# Mutational analysis of a minibinder against a Leptospira DinB family protein

The target is a DinB family protein from Leptospira.

Target sequence: MKINHQIISQLRVLGTILGELKEEEFVEKDSLLCGSSIGQHVRHTLEFIECLINSKEGEILSYDDRKRNLTLESSLSFARETLEKTELDLSDYIPSGKIRIKHILNETESFITETNGERELLFVLDHMIHHMALIRIAMENKFQWIFLPADFGYTPSTLIARSVPR

Starting binder sequence: SKNMTIKEKIRDSKKELWLRAKAKLNQQYKKGDPVSVEALRKIFLKQIKKMGLEETYSSAQGQKALANMVARLKKIHQQ

Computed backbone of the complex, before any changes:
Amino acid sequence: MKINHQIISQLRVLGTILGELKEEEFVEKDSLLCGSSIGQHVRHTLEFIECLINSKEGEILSYDDRKRNLTLESSLSFARETLEKTELDLSDYIPSGKIRIKHILNETESFITETNGERELLFVLDHMIHHMALIRIAMENKFQWIFLPADFGYTPSTLIARSVPR
Amino acid sequence: SKNMTIKEKIRDSKKELWLRAKAKLNQQYKKGDPVSVEALRKIFLKQIKKMGLEETYSSAQGQKALANMVARLKKIHQQ
């Protein structure tokens, strides 16, 4: 499955960066991230993926109501273990043909839309790349001694545009 | 206490090594002046020796990390 493979490729890149971080760097708050940490962005990334791939057939999916595990942003080792598990679970994930998603508008209102598993995989991929781009900004500013691959936090199309004219 | 892997020793030492090498670079070169890869590598190697990390950074993983830090610091310095 092509979309699964792209997400797995990004997870492996993210996992390499987590291997370069110390715990204190993972949890450090950053003004460039509006007071959030790299750990918080990793947690958000992993939780959206897990929310999709652990959804049960026939249930209404809600990223807004997703299960949250704050250990993901506070424990580097747990985040690394969870990333590896997510990679394995995603490799076996077969997207549903139809998915209903609940969208929360405010404290009292929500609505439901129809989508499908492939569309949601694309959304989760885009969401992941967004958080990786924010992580890249923090890393390039604060952790300059850590090497980032050139494609970290960029889509393939963005990388092609940045390389022209070469 | 614990025997650290080479990878862990590199990870844990990178920040201090970087800061020492950057400080020494700034003492020897005006910001923006060209510096050769070889000259900057020598600065890093001197700091590695002072930190007692020669074995760590002579490893294959250590040499890759060193090369990456040299290239990155050179780029930042010459901006």

All structures and binding changes described here are computational predictions, not measurements.

## Trial 1: R72N

R72N shortens a residue in binder helix 4, where the arginine lies against target Q144 and hydrogen bonds to its backbone. Predicted affinity for the R72N variant goes up, and it becomes the working design.

N72 keeps the backbone hydrogen bond without the additional side-chain packing. A short, neutral amide may make this bond at less cost than a long, flexible, charged side chain.

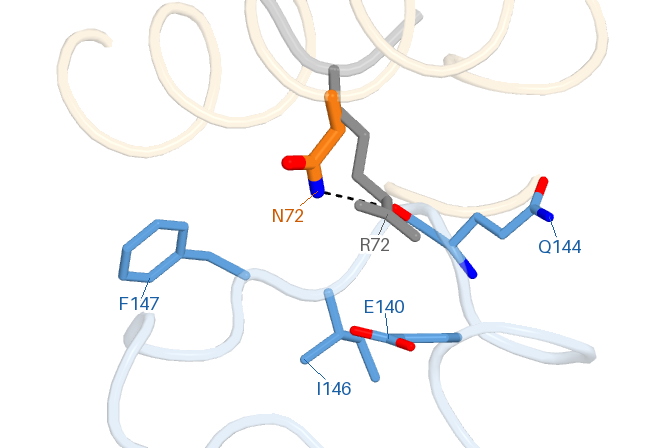
R72N near target E140, Q144, I146 and F147, with the old side chain in gray, the new one in orange and the target's residues in blue. These views use one predicted model apiece and draw its polar contacts as dashes; some don't hold up in repeat predictions, and the text doesn't count them.

## Trial 2: N68K

N68, also in binder helix 4, rests against target F147. Under N68K, predicted affinity for the target goes down, so the working design keeps N68.

K68 still touches F147 but finds no new partner. The mutation probably puts a charge beside a nonpolar ring with nothing to compensate for it.

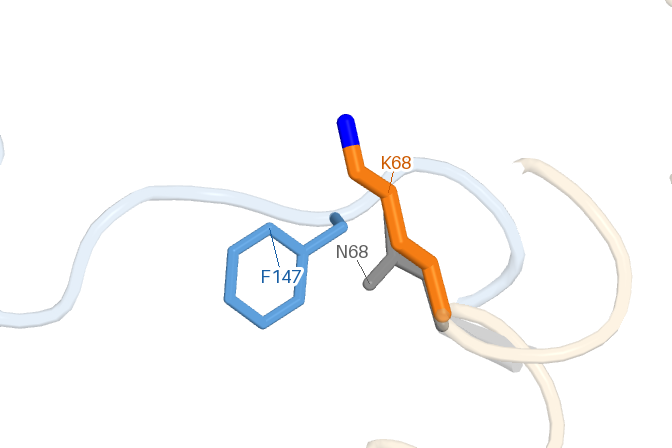
N68K beside target F147.

## Trial 3: W18S

W18S removes a large aromatic ring from binder helix 1, where it lies against target Q144 and W145. The variant's predicted binding falls far below that of the working design, and the mutation is discarded.

No reliable bound arrangement emerges for S18. Serine is too small to cover the same surface, which suggests that the tryptophan helps anchor the binder on this target loop.

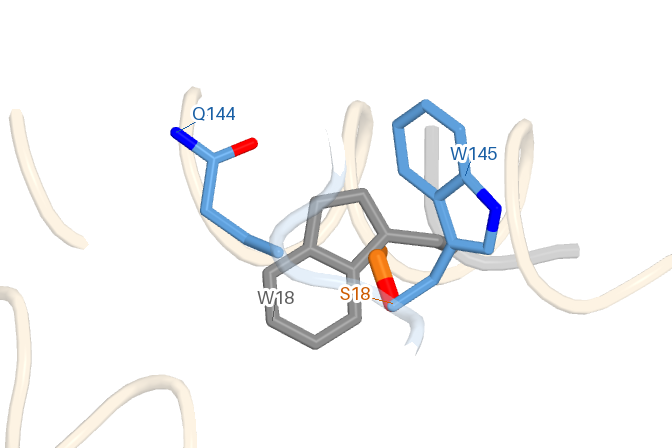
W18S with target Q144 and W145.

## Trial 4: K14Y

K14 in binder helix 1 forms a salt bridge with target E20 and contacts target W145. For K14Y, the computed call is worse, and K14 stays.

Y14 hydrogen bonds to E20, keeps the W145 contact and also reaches target I146. The added packing apparently does not make up for replacing a charge pair with a neutral hydrogen bond.

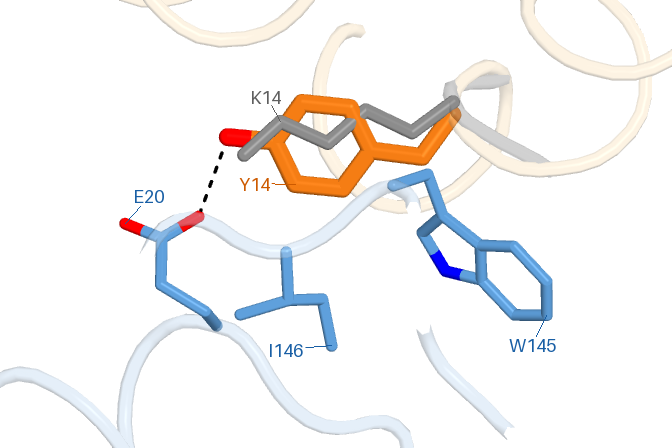
K14Y among target E20, W145 and I146.

## Trial 5: N72K

N72K returns a long, positive side chain to binder position 72, where asparagine hydrogen bonds to the backbone of target Q144. The mutation weakens predicted binding to the target and is not retained.

K72 hydrogen bonds to the backbones of target Q144 and I146 and leans against Q144, so the contacts alone do not explain the loss. Both lysine and arginine trail asparagine here, consistent with a penalty for length or positive charge.

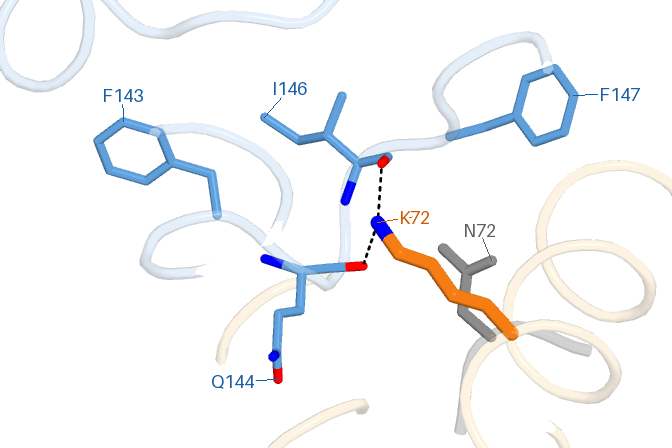
N72K near target F143, Q144, I146 and F147.

## Trial 6: K14P

K14P puts proline in binder helix 1, in place of the lysine that pairs with target E20 and touches W145. Predicted affinity for the variant drops, leaving the working design unchanged.

P14 still touches W145, and binder N72 gains contact with target F147, but the salt bridge is gone. Proline may also strain the helix. Since tyrosine loses ground too, the missing charge pair is the simplest shared explanation.

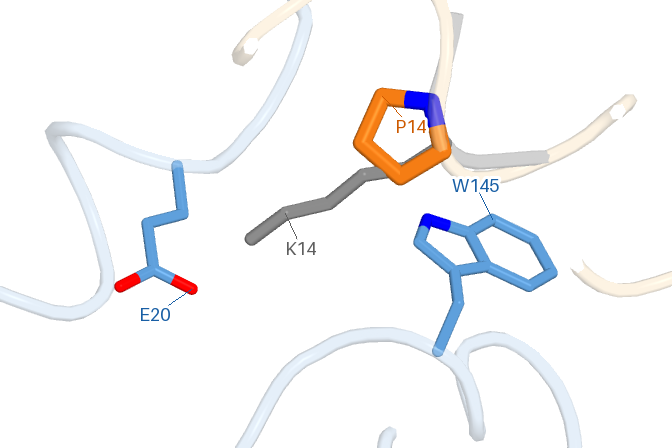
K14P with target E20 and W145.

## Trial 7: K15E

K15 in binder helix 1 lies against target W145. Under K15E, which reverses its charge, computed affinity for the target declines, and the lysine is kept.

E15 maintains contact with W145 but brings a negative charge close to target E25. Repulsion between these carboxylates is a likely contributor, and glutamate may also be a poorer partner than lysine for the electron-rich tryptophan ring.

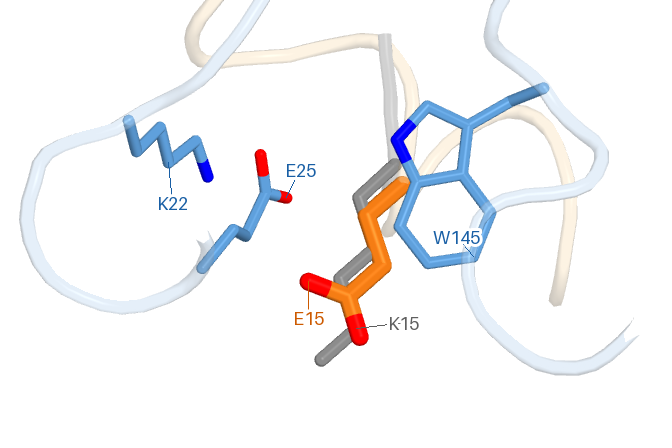
K15E near target K22, E25 and W145.

## Trial 8: I76E

I76E replaces a hydrophobic residue in binder helix 4 that sits against target Q144. The variant's modelled binding underperforms the working design, so I76 remains.

E76 exchanges that packing for a hydrogen bond to Q144. The bond probably does not repay the lost nonpolar contact and the cost of drawing a carboxylate partly out of water.

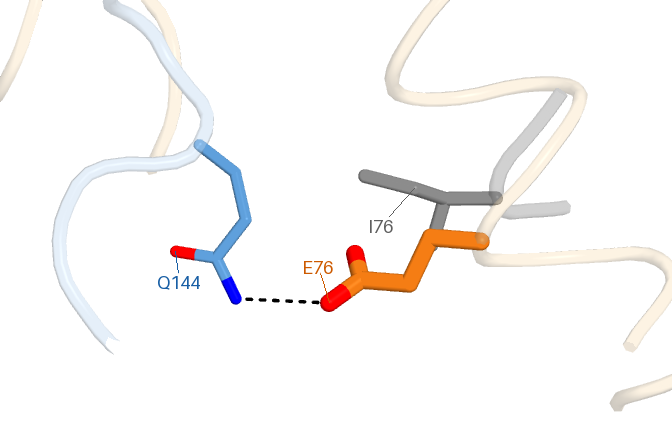
I76E beside target Q144.

## Trial 9: N68Y

N68Y places an aromatic ring at binder position 68, where asparagine touches target F147. The predicted call is better, and the working design now carries both R72N and N68Y.

Y68 lies against target I146 as well as F147 and hydrogen bonds to the backbone of L148. Tyrosine appears to suit this loop in a way lysine does not, with a ring to cover nonpolar side chains and a hydroxyl to meet the main chain.

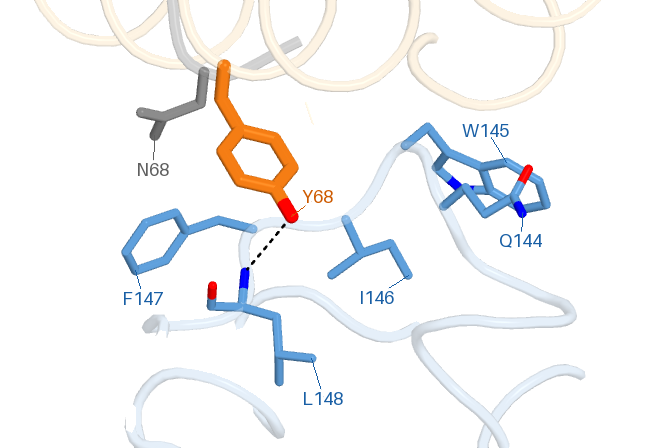
N68Y along target Q144, W145, I146, F147 and L148.

## Trial 10: W18T

W18T substitutes a small, branched residue for the binder tryptophan that contacts target Q144 and W145. It sharply weakens predicted binding and is set aside.

As with serine, the binder cannot be placed on the target with confidence. Threonine's extra methyl group presumably restores too little of the surface that the indole ring provides.

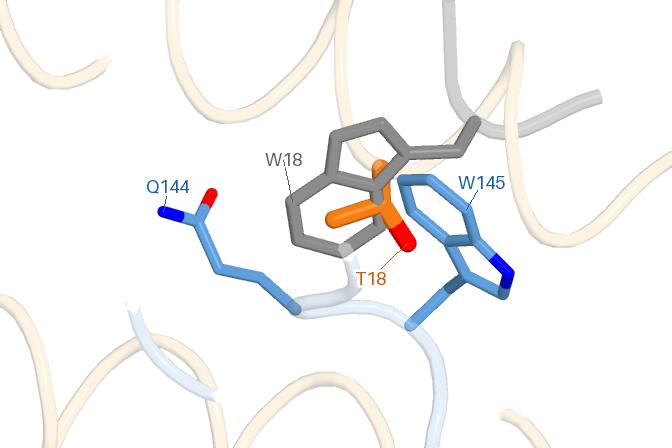
W18T with target Q144 and W145.

## Trial 11: R41K

R41K exchanges one positive residue for another in binder helix 2, at a position with no persistent target contact. Predicted affinity stays about the same, and the working design keeps R41.

K41 makes no lasting contact either. A conservative change away from the interface would be expected to matter little.

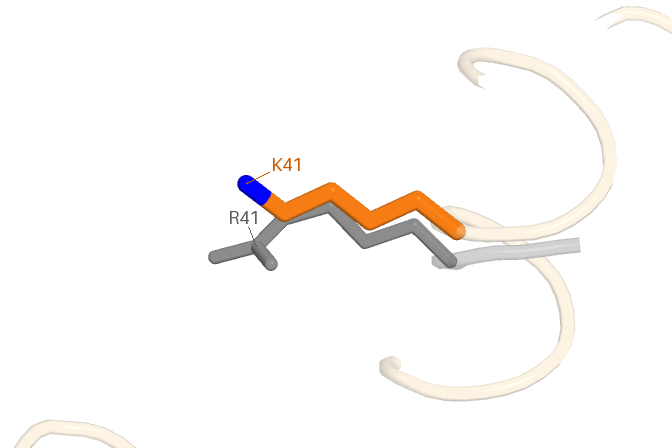
R41K, with no target residue close enough to be drawn.

## Trial 12: R11M

In the working design, R11 of binder helix 1 lies against target E20 and L21, without a salt bridge to the glutamate. Under R11M, predicted affinity for the target rises, and the mutation is carried forward alongside R72N and N68Y.

M11 touches the same residues, so no new partner accounts for the gain. Methionine may supply the packing without the cost of holding an unpaired charge next to a leucine.

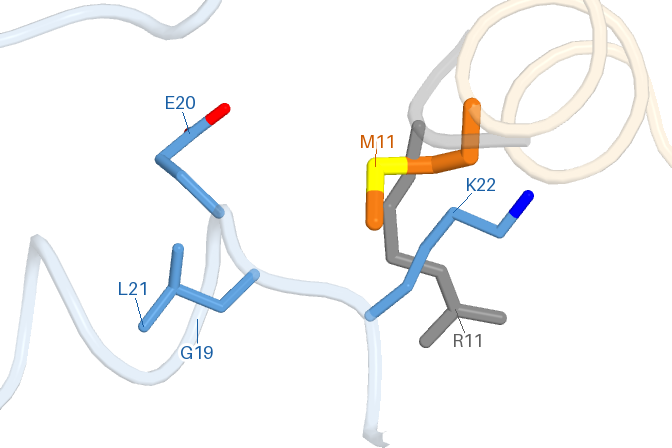
R11M near target G19, E20, L21 and K22.

## Trial 13: W18M

W18M puts a sizeable, flexible hydrophobic residue in place of the binder ring that meets target Q144 and W145. The variant's computed binding greatly underperforms the working design, and W18 stays.

Again no dependable complex is obtained. Taken with serine and threonine, this suggests that hydrophobicity is not enough and that the site needs the broad, flat shape of tryptophan.

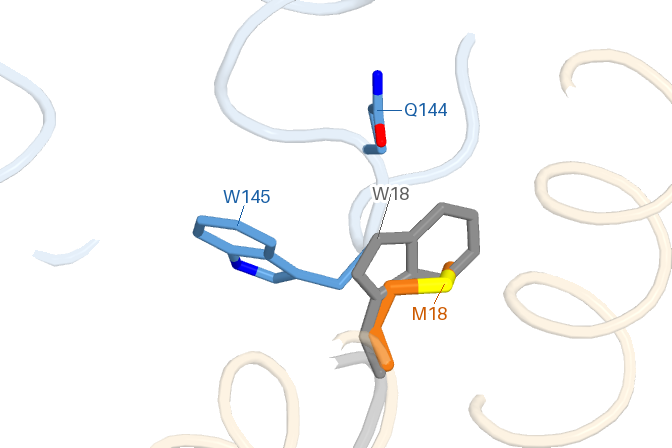
W18M with target Q144 and W145.

## Trial 14: K15W

K15W introduces a bulky aromatic residue where the binder lysine contacts target W145. The modelled call is far worse, and the mutation is dropped.

The variant has no well-defined binding position, so its contacts cannot be assessed. Crowding is possible, but tryptophan also shares with glutamate the loss of the positive charge near target W145 and E25.

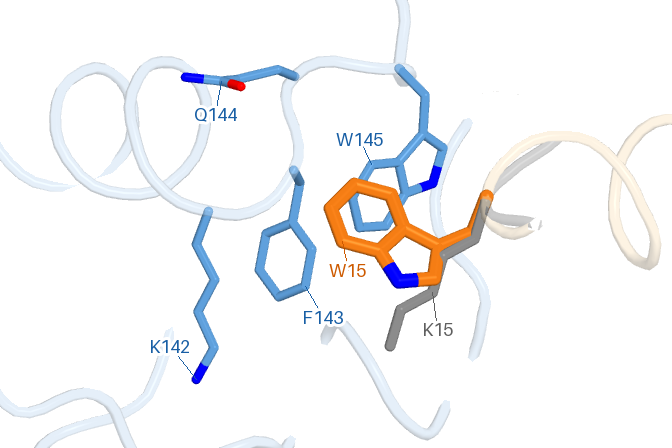
K15W, laid onto the earlier design's pose, with target K142, F143, Q144 and W145.

## Trial 15: K15V

K15V replaces the same binder lysine, which rests on target W145, with a short nonpolar residue. It greatly weakens predicted binding, and the working design is unchanged.

This variant also lacks a reliable placement on the target. Because valine is small, bulk alone cannot explain the losses at position 15. Lysine's combination of reach and positive charge is the more likely requirement.

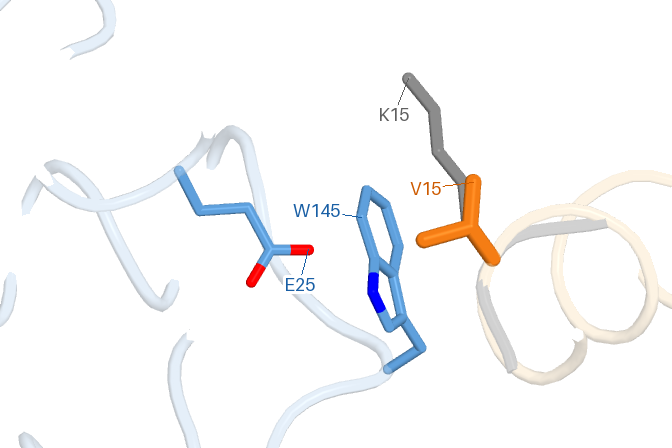
K15V, laid onto the earlier design's pose, with target E25 and W145.

## Trial 16: D12Y

D12 in binder helix 1 forms a salt bridge with target K22 in the working design. Predicted affinity for the D12Y variant is essentially unchanged, and the mutation is not adopted.

Y12 lies against K22 instead of pairing with its charge, while binder M11 loses contact with target L21. The new packing may offset these losses, or the salt bridge may contribute little.

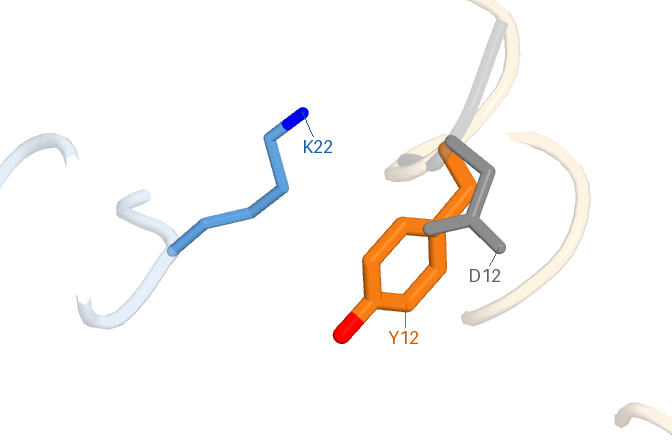
D12Y beside target K22.

## Trial 17: Y68V

Binder Y68 now contacts target I146 and F147 and hydrogen bonds to the backbones of I146 and L148. Under Y68V, predicted affinity for the target falls steeply, so the tyrosine is retained.

V68 touches only F147, as asparagine and lysine do at this position. Tyrosine's advantage therefore seems to lie in its wider coverage and backbone hydrogen bonds, although these variants do not separate the two effects.

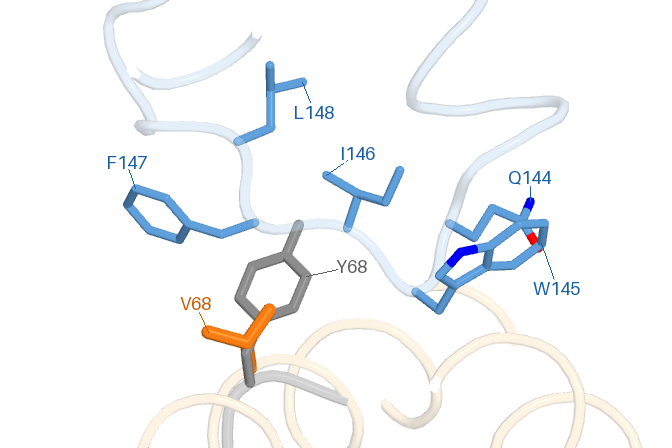
Y68V along target Q144, W145, I146, F147 and L148.

## Trial 18: K15F

K15F sets a phenyl ring in place of the binder lysine that lies against target W145. The variant's predicted binding is far poorer than that of the working design, and K15 remains.

No trustworthy bound structure results, leaving the cause uncertain. Acidic, small nonpolar and aromatic replacements all fare worse, which supports a preference for a slender, positive side chain.

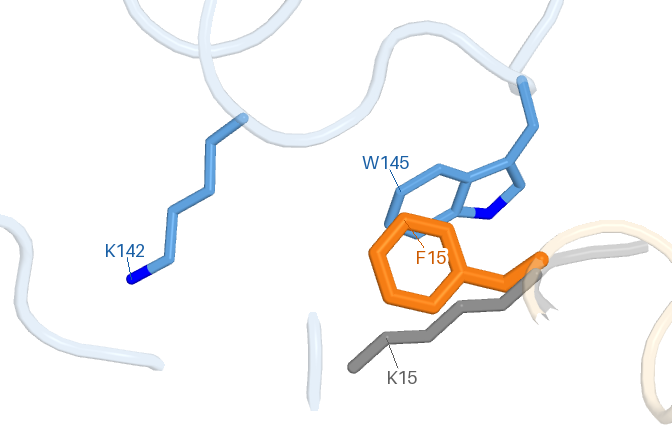
K15F, laid onto the earlier design's pose, with target K142 and W145.

## Final design

The best design overall combines R11M, N68Y and R72N. Its predicted binding is far better than that of the starting binder, and its interface is modelled with confidence.

Final binder sequence: SKNMTIKEKIMDSKKELWLRAKAKLNQQYKKGDPVSVEALRKIFLKQIKKMGLEETYSSAQGQKALAYMVANLKKIHQQ

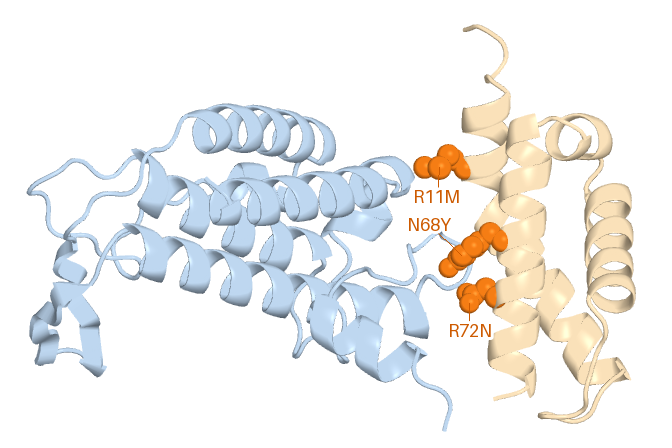
The whole final complex, with the target in pale blue, the binder in pale orange and the side chains that differ from the start as orange spheres.

## What the predictions favor for this target

The predicted interface centers on the target loop from Q144 to L148, with a second patch from E20 to K22. On binder helix 1, the predictions favor tryptophan at position 18, against target Q144 and W145, and lysine at position 15, against W145. Every replacement tried at either position lowers predicted affinity, usually by a large margin. They also favor a positive residue at 14 to pair with target E20, and methionine over arginine at 11, beside target E20 and L21. Position 12 accepts either aspartate or tyrosine next to target K22.

On binder helix 4, the predictions favor tyrosine at 68, which covers target I146 and F147 and hydrogen bonds to the loop backbone. Target Q144 is best served by a short, neutral amide at 72 for its backbone and a hydrophobic residue at 76 for packing. Binder M69 also touches target W145, but is untested.

The changes to avoid are a smaller side chain at 18, loss of the lysine at 14 or 15, lysine or valine at 68, a long positive residue at 72, and glutamate at 76. Extra contacts do not by themselves improve predicted binding, as K14Y and N72K show. The favored side chains appear to be those whose size and charge fit the target surface they meet.